# Tuning a minibinder against a CBS domain protein

The target was a CBS domain-containing protein from Planctomycetales, possibly a single domain of it.

Target sequence: MNSAIERLLSLRVGDMMTPAPIRLSQSQTMQEAASLLVEHDISGAPVVDDRGVCAGVLTTTDFVQREFLVATPSGGSSMGSAEGRPDLVGDCMTSFVHSVQENATMMVAARVMCDEHIHRIVVLDELGRPVGVVTALDVVAALKYAIEE

Starting binder sequence: SFRRIIRIFRLIEKLLEFILEYDEEDEAEDPEDAAEREDELLEALREALERREEKLLKSDLSEEEKEIIREMFDRFYEIIRRAEERRRRRRRR

A model of the two together, with the target as the first chain:
């Protein structure tokens, strides 16, 4: 029992994560982002700036909210999304990202998931670049590995 | 110490309950092989827990400590059982 607990507490996010996530650029159009999400059969991805640093996350919810906000104030000002100009990922994304570093423990990742009510967390390196994704099932797998011999 | 070990397992129990009882649709559409992996992982976890419990109950723990272990592992099994039942319910629509 003591050795299983020690193993669990020593497992790092980098050990259990899915590496090399599909990433989006904040300078891509929303249409380009949608094509990538469909192509890779995913519902969201981290968004990076020109240096590869995580700037946000784009999910299907952001597409729904964009459609919900189709009405813009008329009344004398040019619309920001004039006809023919595509919306950019950076303008539609969620700028707050729940994240952990790859050297964090799996227990820290599990704690974040519970505290924030999420089942998927972006993994960042020391420079803030997305290097992986860790999920609730990765926490379950970590528990299984720790209690095995 | 034994008490610290139990405290840590109670934290693990709460985390596992949250993680396995979460019923929100995943962001990705679940392909059939992802659902299969989930089922396989739950069964593998149950088997690993059963083996670990058996080893603990054969150890030099006191009978009082062994009863605490039995109760703790029974809660893990119940969490897994509920997760499996929720997956069956999703298939019913």
């Amino acid at each position: 029992m003591n050795s299983a607990i020690e193993r669990l507490l020593s497992l790092r996010v980098g050990d259990m994560m899915t590496p090399a996530p599909i990433r989006l650029s904040q300078s891509q159009t929303m249409q380009e982002a949608a094509s990538l999400l469909v192509e890779h059969d995913i519902s969201g991805a981290p968004v990076v700036d020109d240096r590869g640093v995580c700037a946000g996350v784009l999910t299907t919810t952001d597409f729904v909210q964009r459609e919900f906000l189709v009405a813009t104030p008329s009344g004398g000002s040019s619309m920001g999304s004039a006809e023919g100009r595509p919306d950019l990922v950076g303008d539609c994304m969620t700028s707050f990202v729940h994240s952990v570093q790859e050297n964090a423990t799996m227990m820290v990742a599990a704690r974040v998931m519970c505290d924030e009510h999420i089942h998927r967390i972006v993994v960042l390196d020391e420079l803030g670049r997305p290097v992986g994704v860790v999920t609730a099932l990765d926490v379950v797998a970590a528990l299984k590995y720790a209690i095995e011999e | 110490s034994f008490r610290r070990i139990i405290r840590i397992f109670r934290l693990i129990e709460k985390l596992l309950e949250f993680i396995l009882e979460y019923d929100e649709e995943d962001e990705a559409e679940d392909p059939e092989d992802a659902a299969e992996r989930e089922d396989e992982l739950l069964e593998a976890l149950r088997e690993a827990l059963e083996r670990r419990e058996e080893k603990l109950l054969k150890s030099d723990l006191s009978e009082e400590e062994k009863e605490i272990i039995r109760e703790m592992f029974d809660r893990f099994y119940e969490i897994i059982r509920r997760a499996e039942e929720r997956r069956r319910r999703r298939r019913r629509r």

All structures and outcomes described here were predicted by computation, and none was measured in a laboratory.

## 1. F18->H + L42->F

The variant F18->H + L42->F was superior by the score to the starting design. In the binder's first helix, F18 had rested against target M113, C114 and H117, whereas the smaller, more polar histidine kept only C114. In the second helix, L42 had made no lasting contact, but phenylalanine reached target L137 and V140. Binder I19 also gained target M113, while binder R52 lost its salt bridge to target E149.

Covering more hydrophobic surface may have outweighed the losses, although neither mutation was tested alone. This variant became the reference, the design on which further mutations were made.

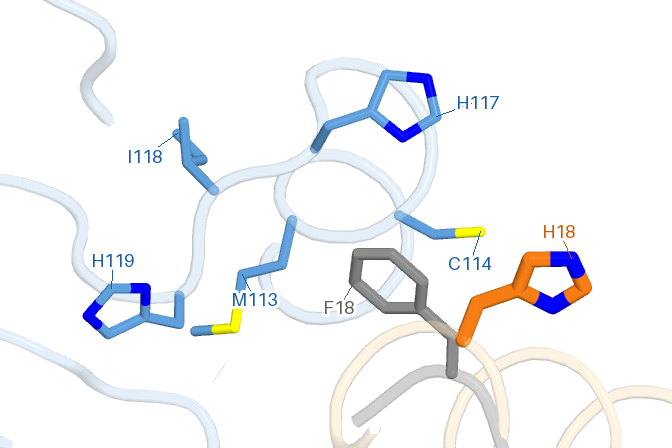
F18->H is shown near target M113, C114 and H117, with the old side chain gray, the new one orange and target residues blue. The close-ups each come from a single predicted structure, whose polar contacts are dashed; only those that persist from model to model count as bonds in the text.

## 2. I19->Q + L49->V

Combining I19->Q + L49->V gave a variant far inferior by the score, and the reference stood. Binder I19, in the first helix, had nestled against target A110, M113 and A136, and binder L49, in the second, had met target I147.

The variant could not be placed reliably on the target, so its new contacts were unknown. Glutamine may have put a polar amide into a greasy patch, and valine may have been too short to replace leucine.

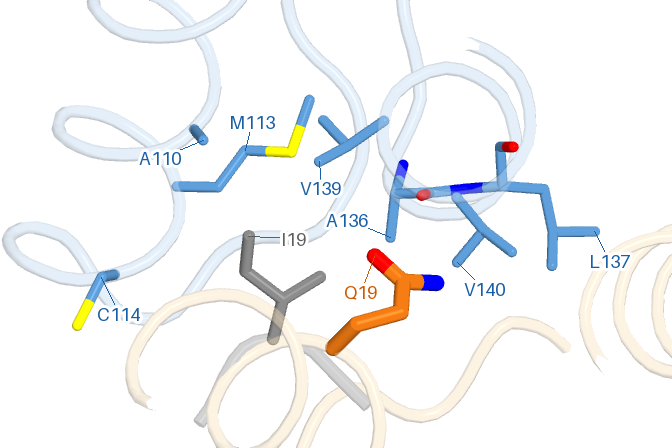
I19->Q is overlaid on the earlier design's pose, near target A110, M113 and A136.

## 3. L56->F + S59->E

By the score, L56->F + S59->E was superior to the reference. Binder position 56, in the second helix, lay against target M1 both as leucine and as phenylalanine. In the following loop, S59 had no regular partner, and glutamate only grazed the same methionine.

An aromatic ring can offer a broad face to a flexible methionine, which may have helped, but the contacts changed too little to settle the cause. Both mutations were carried forward.

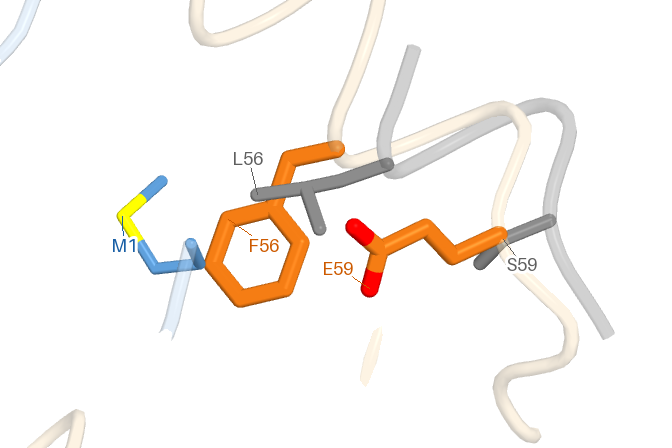
L56->F + S59->E is shown beside target M1.

## 4. P31->L + F42->R

P31->L + F42->R proved far inferior by the score and was dropped. Binder P31, in a loop, had brushed target D41, and leucine made no stable contact. Arginine at binder position 42 gave up the ring's packing against target L137 and V140. Binder Y22 gained a hydrogen bond to the backbone of target H117, but binder I19 lost target M113.

A charged side chain probably suited the leucine and valine patch poorly. That reading agreed with the first variant, though removing the loop's proline could also have mattered.

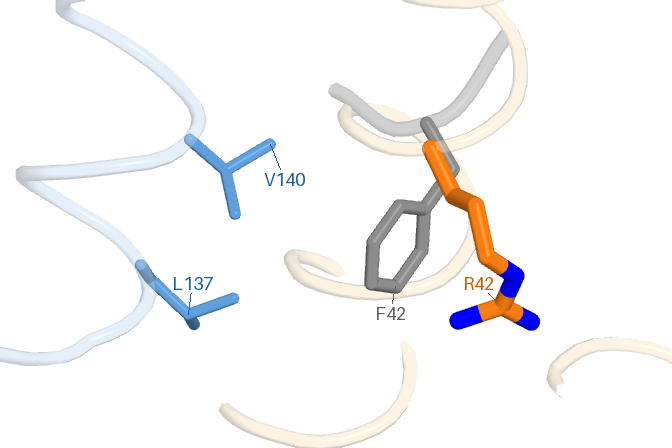
F42->R is shown with target L137 and V140.

## 5. F9->Y + K55->M

With F9->Y + K55->M, the design was far inferior by the score, so neither mutation was kept. Binder F9, in the first helix, had covered target M1 and I5, while tyrosine merely skimmed target I147. Binder position 55, in the second helix, only grazed target E149 before and after. Packing also disappeared between binder I5 and target I5, and between binder R52 and target M1.

Tyrosine adds just a hydroxyl, but burying that group without a partner is costly and may have displaced the ring. Losing lysine's positive charge near target E149 was another possible cost.

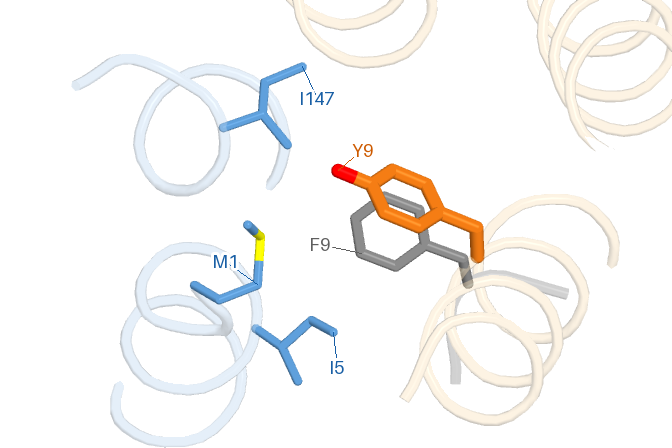
F9->Y is shown with target M1, I5 and I147.

## 6. I19->V + R52->L

The pair I19->V + R52->L was inferior by the score, leaving the reference unchanged. Binder I19 had touched target M113, C114, A136 and V139, and the shorter valine retained only A136. Binder R52, in the second helix, had leaned on target M1 and hydrogen-bonded to the backbone of target I147, despite sitting near the like charge of target R7. Leucine simply packed against I147.

The binder also shifted: its I8, L15 and H18 gained contacts while its I5, F9 and I12 lost some. Any relief of charge repulsion apparently failed to repay the lost hydrogen bond and packing.

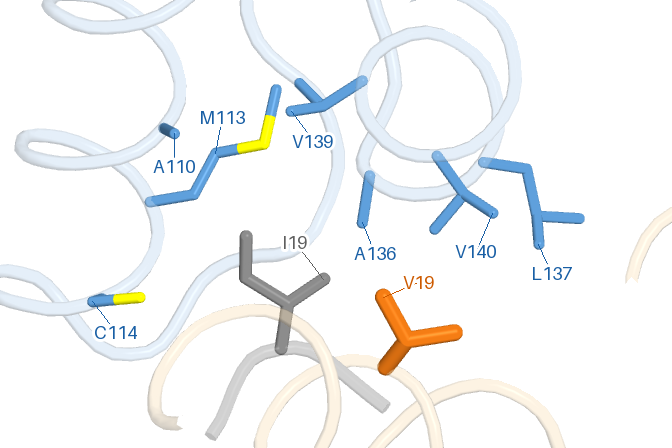
I19->V is shown among target M113, C114, A136 and V139.

## 7. Y22->S + L41->N

Y22->S + L41->N came out far inferior by the score and was discarded. In the reference, binder loop residue Y22 had both packed against and hydrogen-bonded to target H117. Binder L41, in the second helix, had sat on target L137, V140 and A141.

No trustworthy arrangement was predicted for this complex. Both mutations exchanged substantial nonpolar surface for a small polar group, so either could have removed an important support.

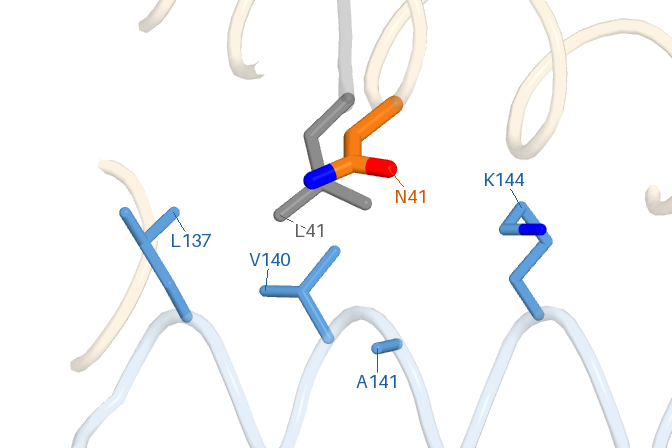
L41->N is shown with target L137, V140, A141 and K144.

## 8. R4->G + L49->F

The variant carrying R4->G + L49->F was inferior by the score and was not retained. Binder R4, early in the first helix, had hydrogen-bonded to target N2, and glycine offered no replacement. Phenylalanine at binder position 49 kept target I147 and added L143, but binder F42 lost target V140.

The larger ring may have gained its contact at a neighbour's expense, and glycine may have loosened the start of the helix.

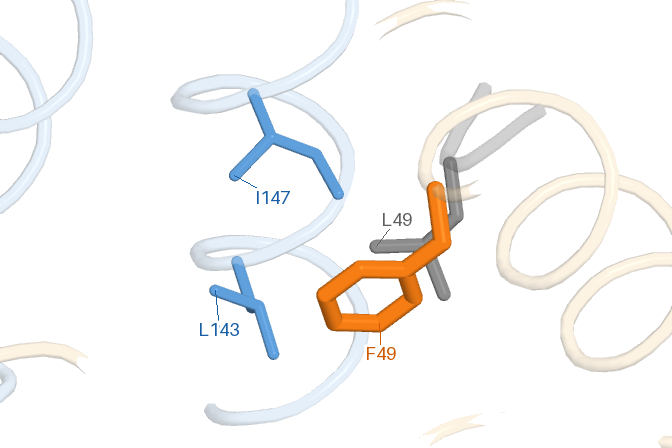
L49->F is shown with target L143 and I147.

## 9. E13->G + L15->F

E13->G + L15->F yielded a variant superior by the score. Both positions lay in the binder's first helix, where residue 13 had no lasting target contact in either form. L15 had touched only target C114, whereas phenylalanine spread across A110, R111 and C114. Binder I8, F9 and L16 gained target L9, I147 and V139, respectively, while binder I12 and Y22 lost their packing against target L143 and H117.

The ring plausibly filled space that leucine had left open, although an effect of the glycine could not be excluded. Both mutations entered the reference.

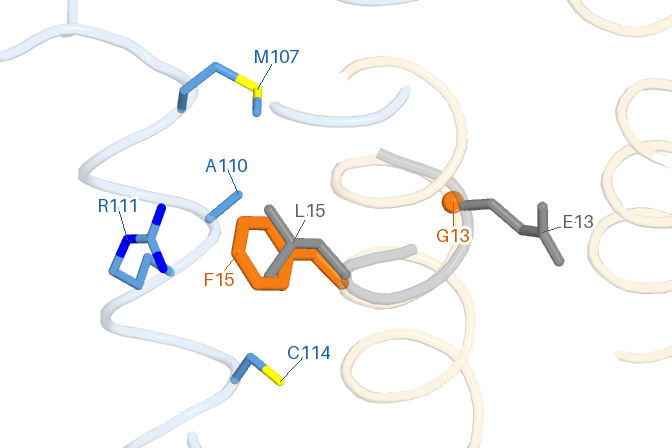
E13->G + L15->F is shown with target M107, A110, R111 and C114.

## 10. K14->E + R86->V

By the score, K14->E + R86->V was inferior, and the reference stayed. Neither binder position 14, in the first helix, nor 86, in the third, engaged the target steadily before or after mutation.

The contacts therefore did not explain the result. Both mutations made the binder more negative, which might have altered its internal or long-range electrostatics, and valine is generally less comfortable in a helix than arginine.

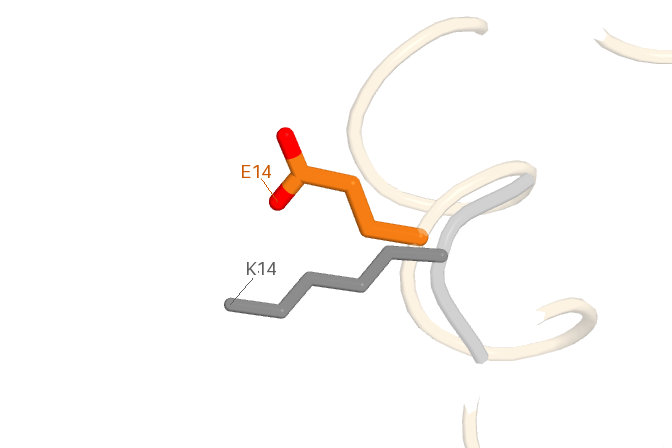
K14->E is shown with no target residue close enough to be drawn.

## 11. A34->R + L49->F

Introducing A34->R + L49->F made the design far inferior by the score, and both mutations were set aside. Binder position 34, in the second helix, had no stable target partner as either residue. Binder F49 again added target L143 to the I147 contact that leucine had made. Binder I12 gained target L143, and binder F15 gained target A136 and V139. However, binder I5 lost target N2 and I5, and binder I8 lost target L9.

As in variant 8, extra bulk at position 49 came with losses elsewhere, suggesting a disturbed fit. The arginine's share remained unknown.

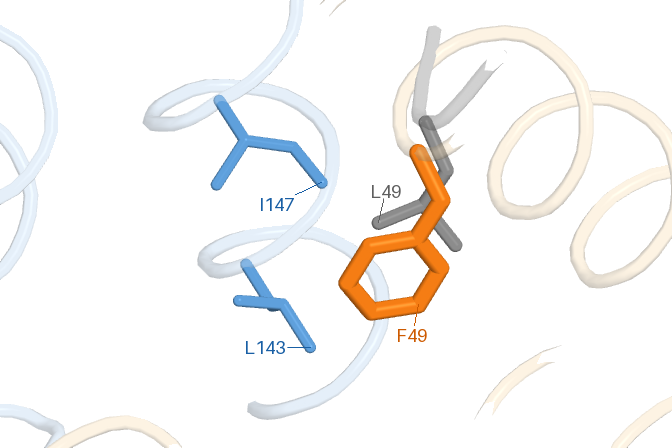
L49->F is shown next to target L143 and I147.

## 12. R4->M + K14->E

R4->M + K14->E was inferior to the reference by the score and went no further. Binder R4 had formed a salt bridge with target E6, which neutral methionine could not make, and binder position 14 again lacked steady contacts. Binder I8, L11 and L16 also lost target L9, M107 and V139, respectively.

The charge pair may have helped seat the first helix. Yet K14->E had also appeared in the inferior variant 10, so the decline could not be assigned to position 4 alone.

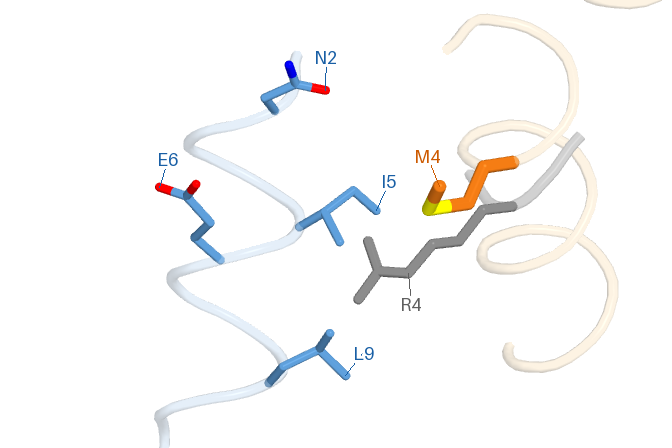
R4->M is shown with target N2, I5, E6 and L9.

## 13. I8->V + L16->V

The mutations I8->V + L16->V left the design far inferior by the score and were not adopted. Binder I8 had contacted target I5 and L9, but valine reached only I5. Binder L16 had packed against target V139 and V140, which valine scarcely reached. Binder I12 regained target L143.

Hydrophobic character alone seemed insufficient along this face of the first helix. Each side chain lost just one carbon, yet that was apparently enough to loosen the packing.

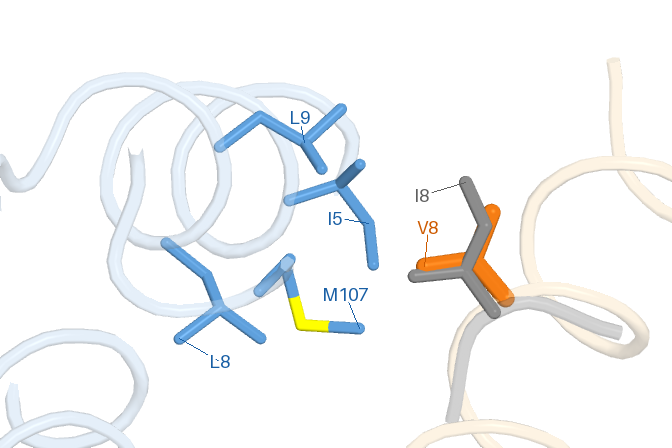
I8->V is shown with target I5, L8, L9 and M107.

## 14. L20->Y + A44->Y

For L20->Y + A44->Y, the result was far inferior by the score, and the reference held. Binder L20, in the first helix, had met target V140, and binder A44, in the second, had lain against target K144.

The predicted placement was too uncertain to reveal new contacts. Crowding was a reasonable guess, especially at position 44: where alanine already touches the target, there may be little room for tyrosine.

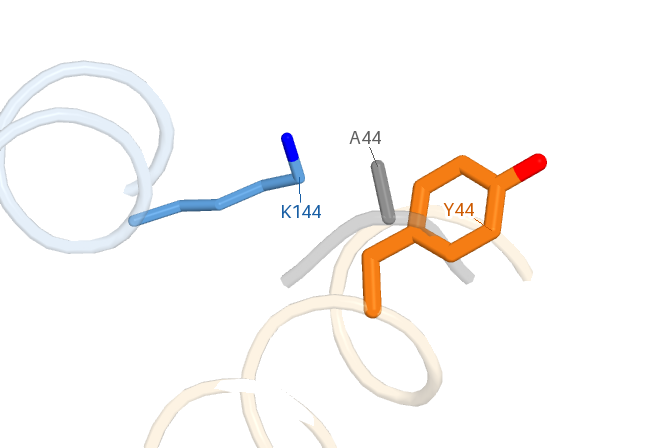
A44->Y is shown beside target K144.

## 15. F15->L + L49->R

F15->L + L49->R was far inferior by the score and did not replace the reference. Binder F15 had covered target A110, R111 and C114, and binder L49 had touched target I147. The variant had no dependable placement from which to read contacts.

Earlier references had tolerated leucine at position 15, so a new charge beside the target's hydrophobic I147 seemed the likelier cause, though it was not tested alone.

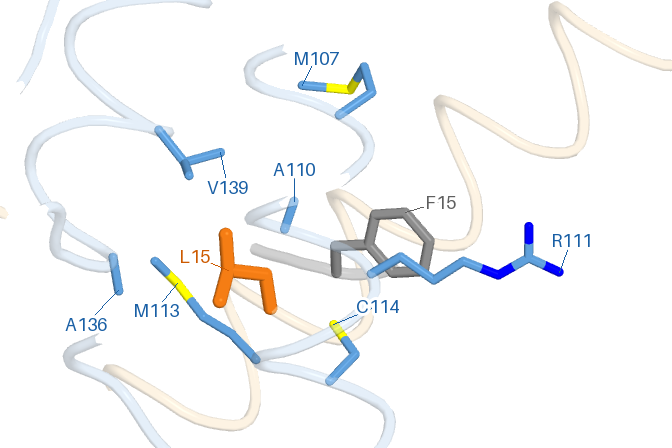
F15->L is shown with target residues including A110, R111 and C114.

## The resulting design and what the predictions favored

The best design was variant 9, which was far superior to the start by the score and had a confidently predicted interface. It carried E13->G + L15->F + F18->H + L42->F + L56->F + S59->E.

Final binder sequence: SFRRIIRIFRLIGKFLEHILEYDEEDEAEDPEDAAEREDELFEALREALERREEKFLKEDLSEEEKEIIREMFDRFYEIIRRAEERRRRRRRR

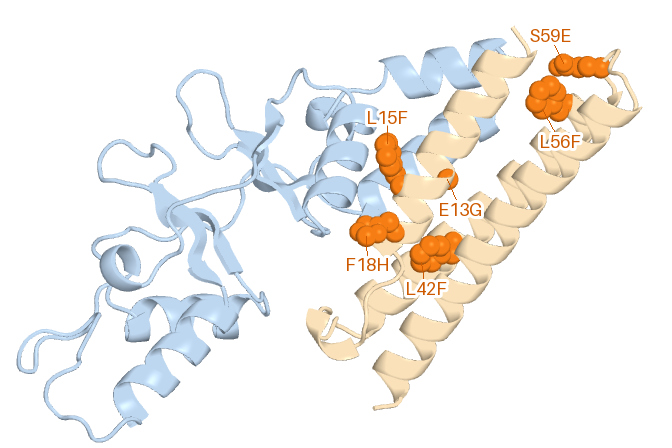
The whole final complex is shown with the target pale blue, the binder pale orange and side chains that differ from the start as orange spheres.

The predictions favored a broad hydrophobic face built mainly from two binder helices. In the first, I5, I8, F9 and I12 covered the target's N-terminal helix, F15 lay across target A110, R111 and C114, and L16, I19 and L20 together reached target M113, A136, V139 and V140. In the second, L41, F42, A44, L45, A48 and L49 followed the target helix from L137 to E148, and F56 met target M1. Each improvement included a leucine becoming phenylalanine, at binder position 42, 56 or 15, always alongside another mutation.

Polar side chains were favored at the edges. In the final model, binder R4 paired with target E6, and binder H18 hydrogen-bonded to target H117 and the backbone of C114. Binder R52 bonded to the backbone of target I147 and once more formed a salt bridge with E149.

With the caution that mutations were tested only in pairs, the predictions favored keeping leucine at binder position 49, a small residue at 44, and positive charges at 4, 14 and 52. They disfavored shorter side chains at 8, 16 and 19, tyrosines at 20 and 44, and polar or charged groups at 9, 19, 41, 42 and 49.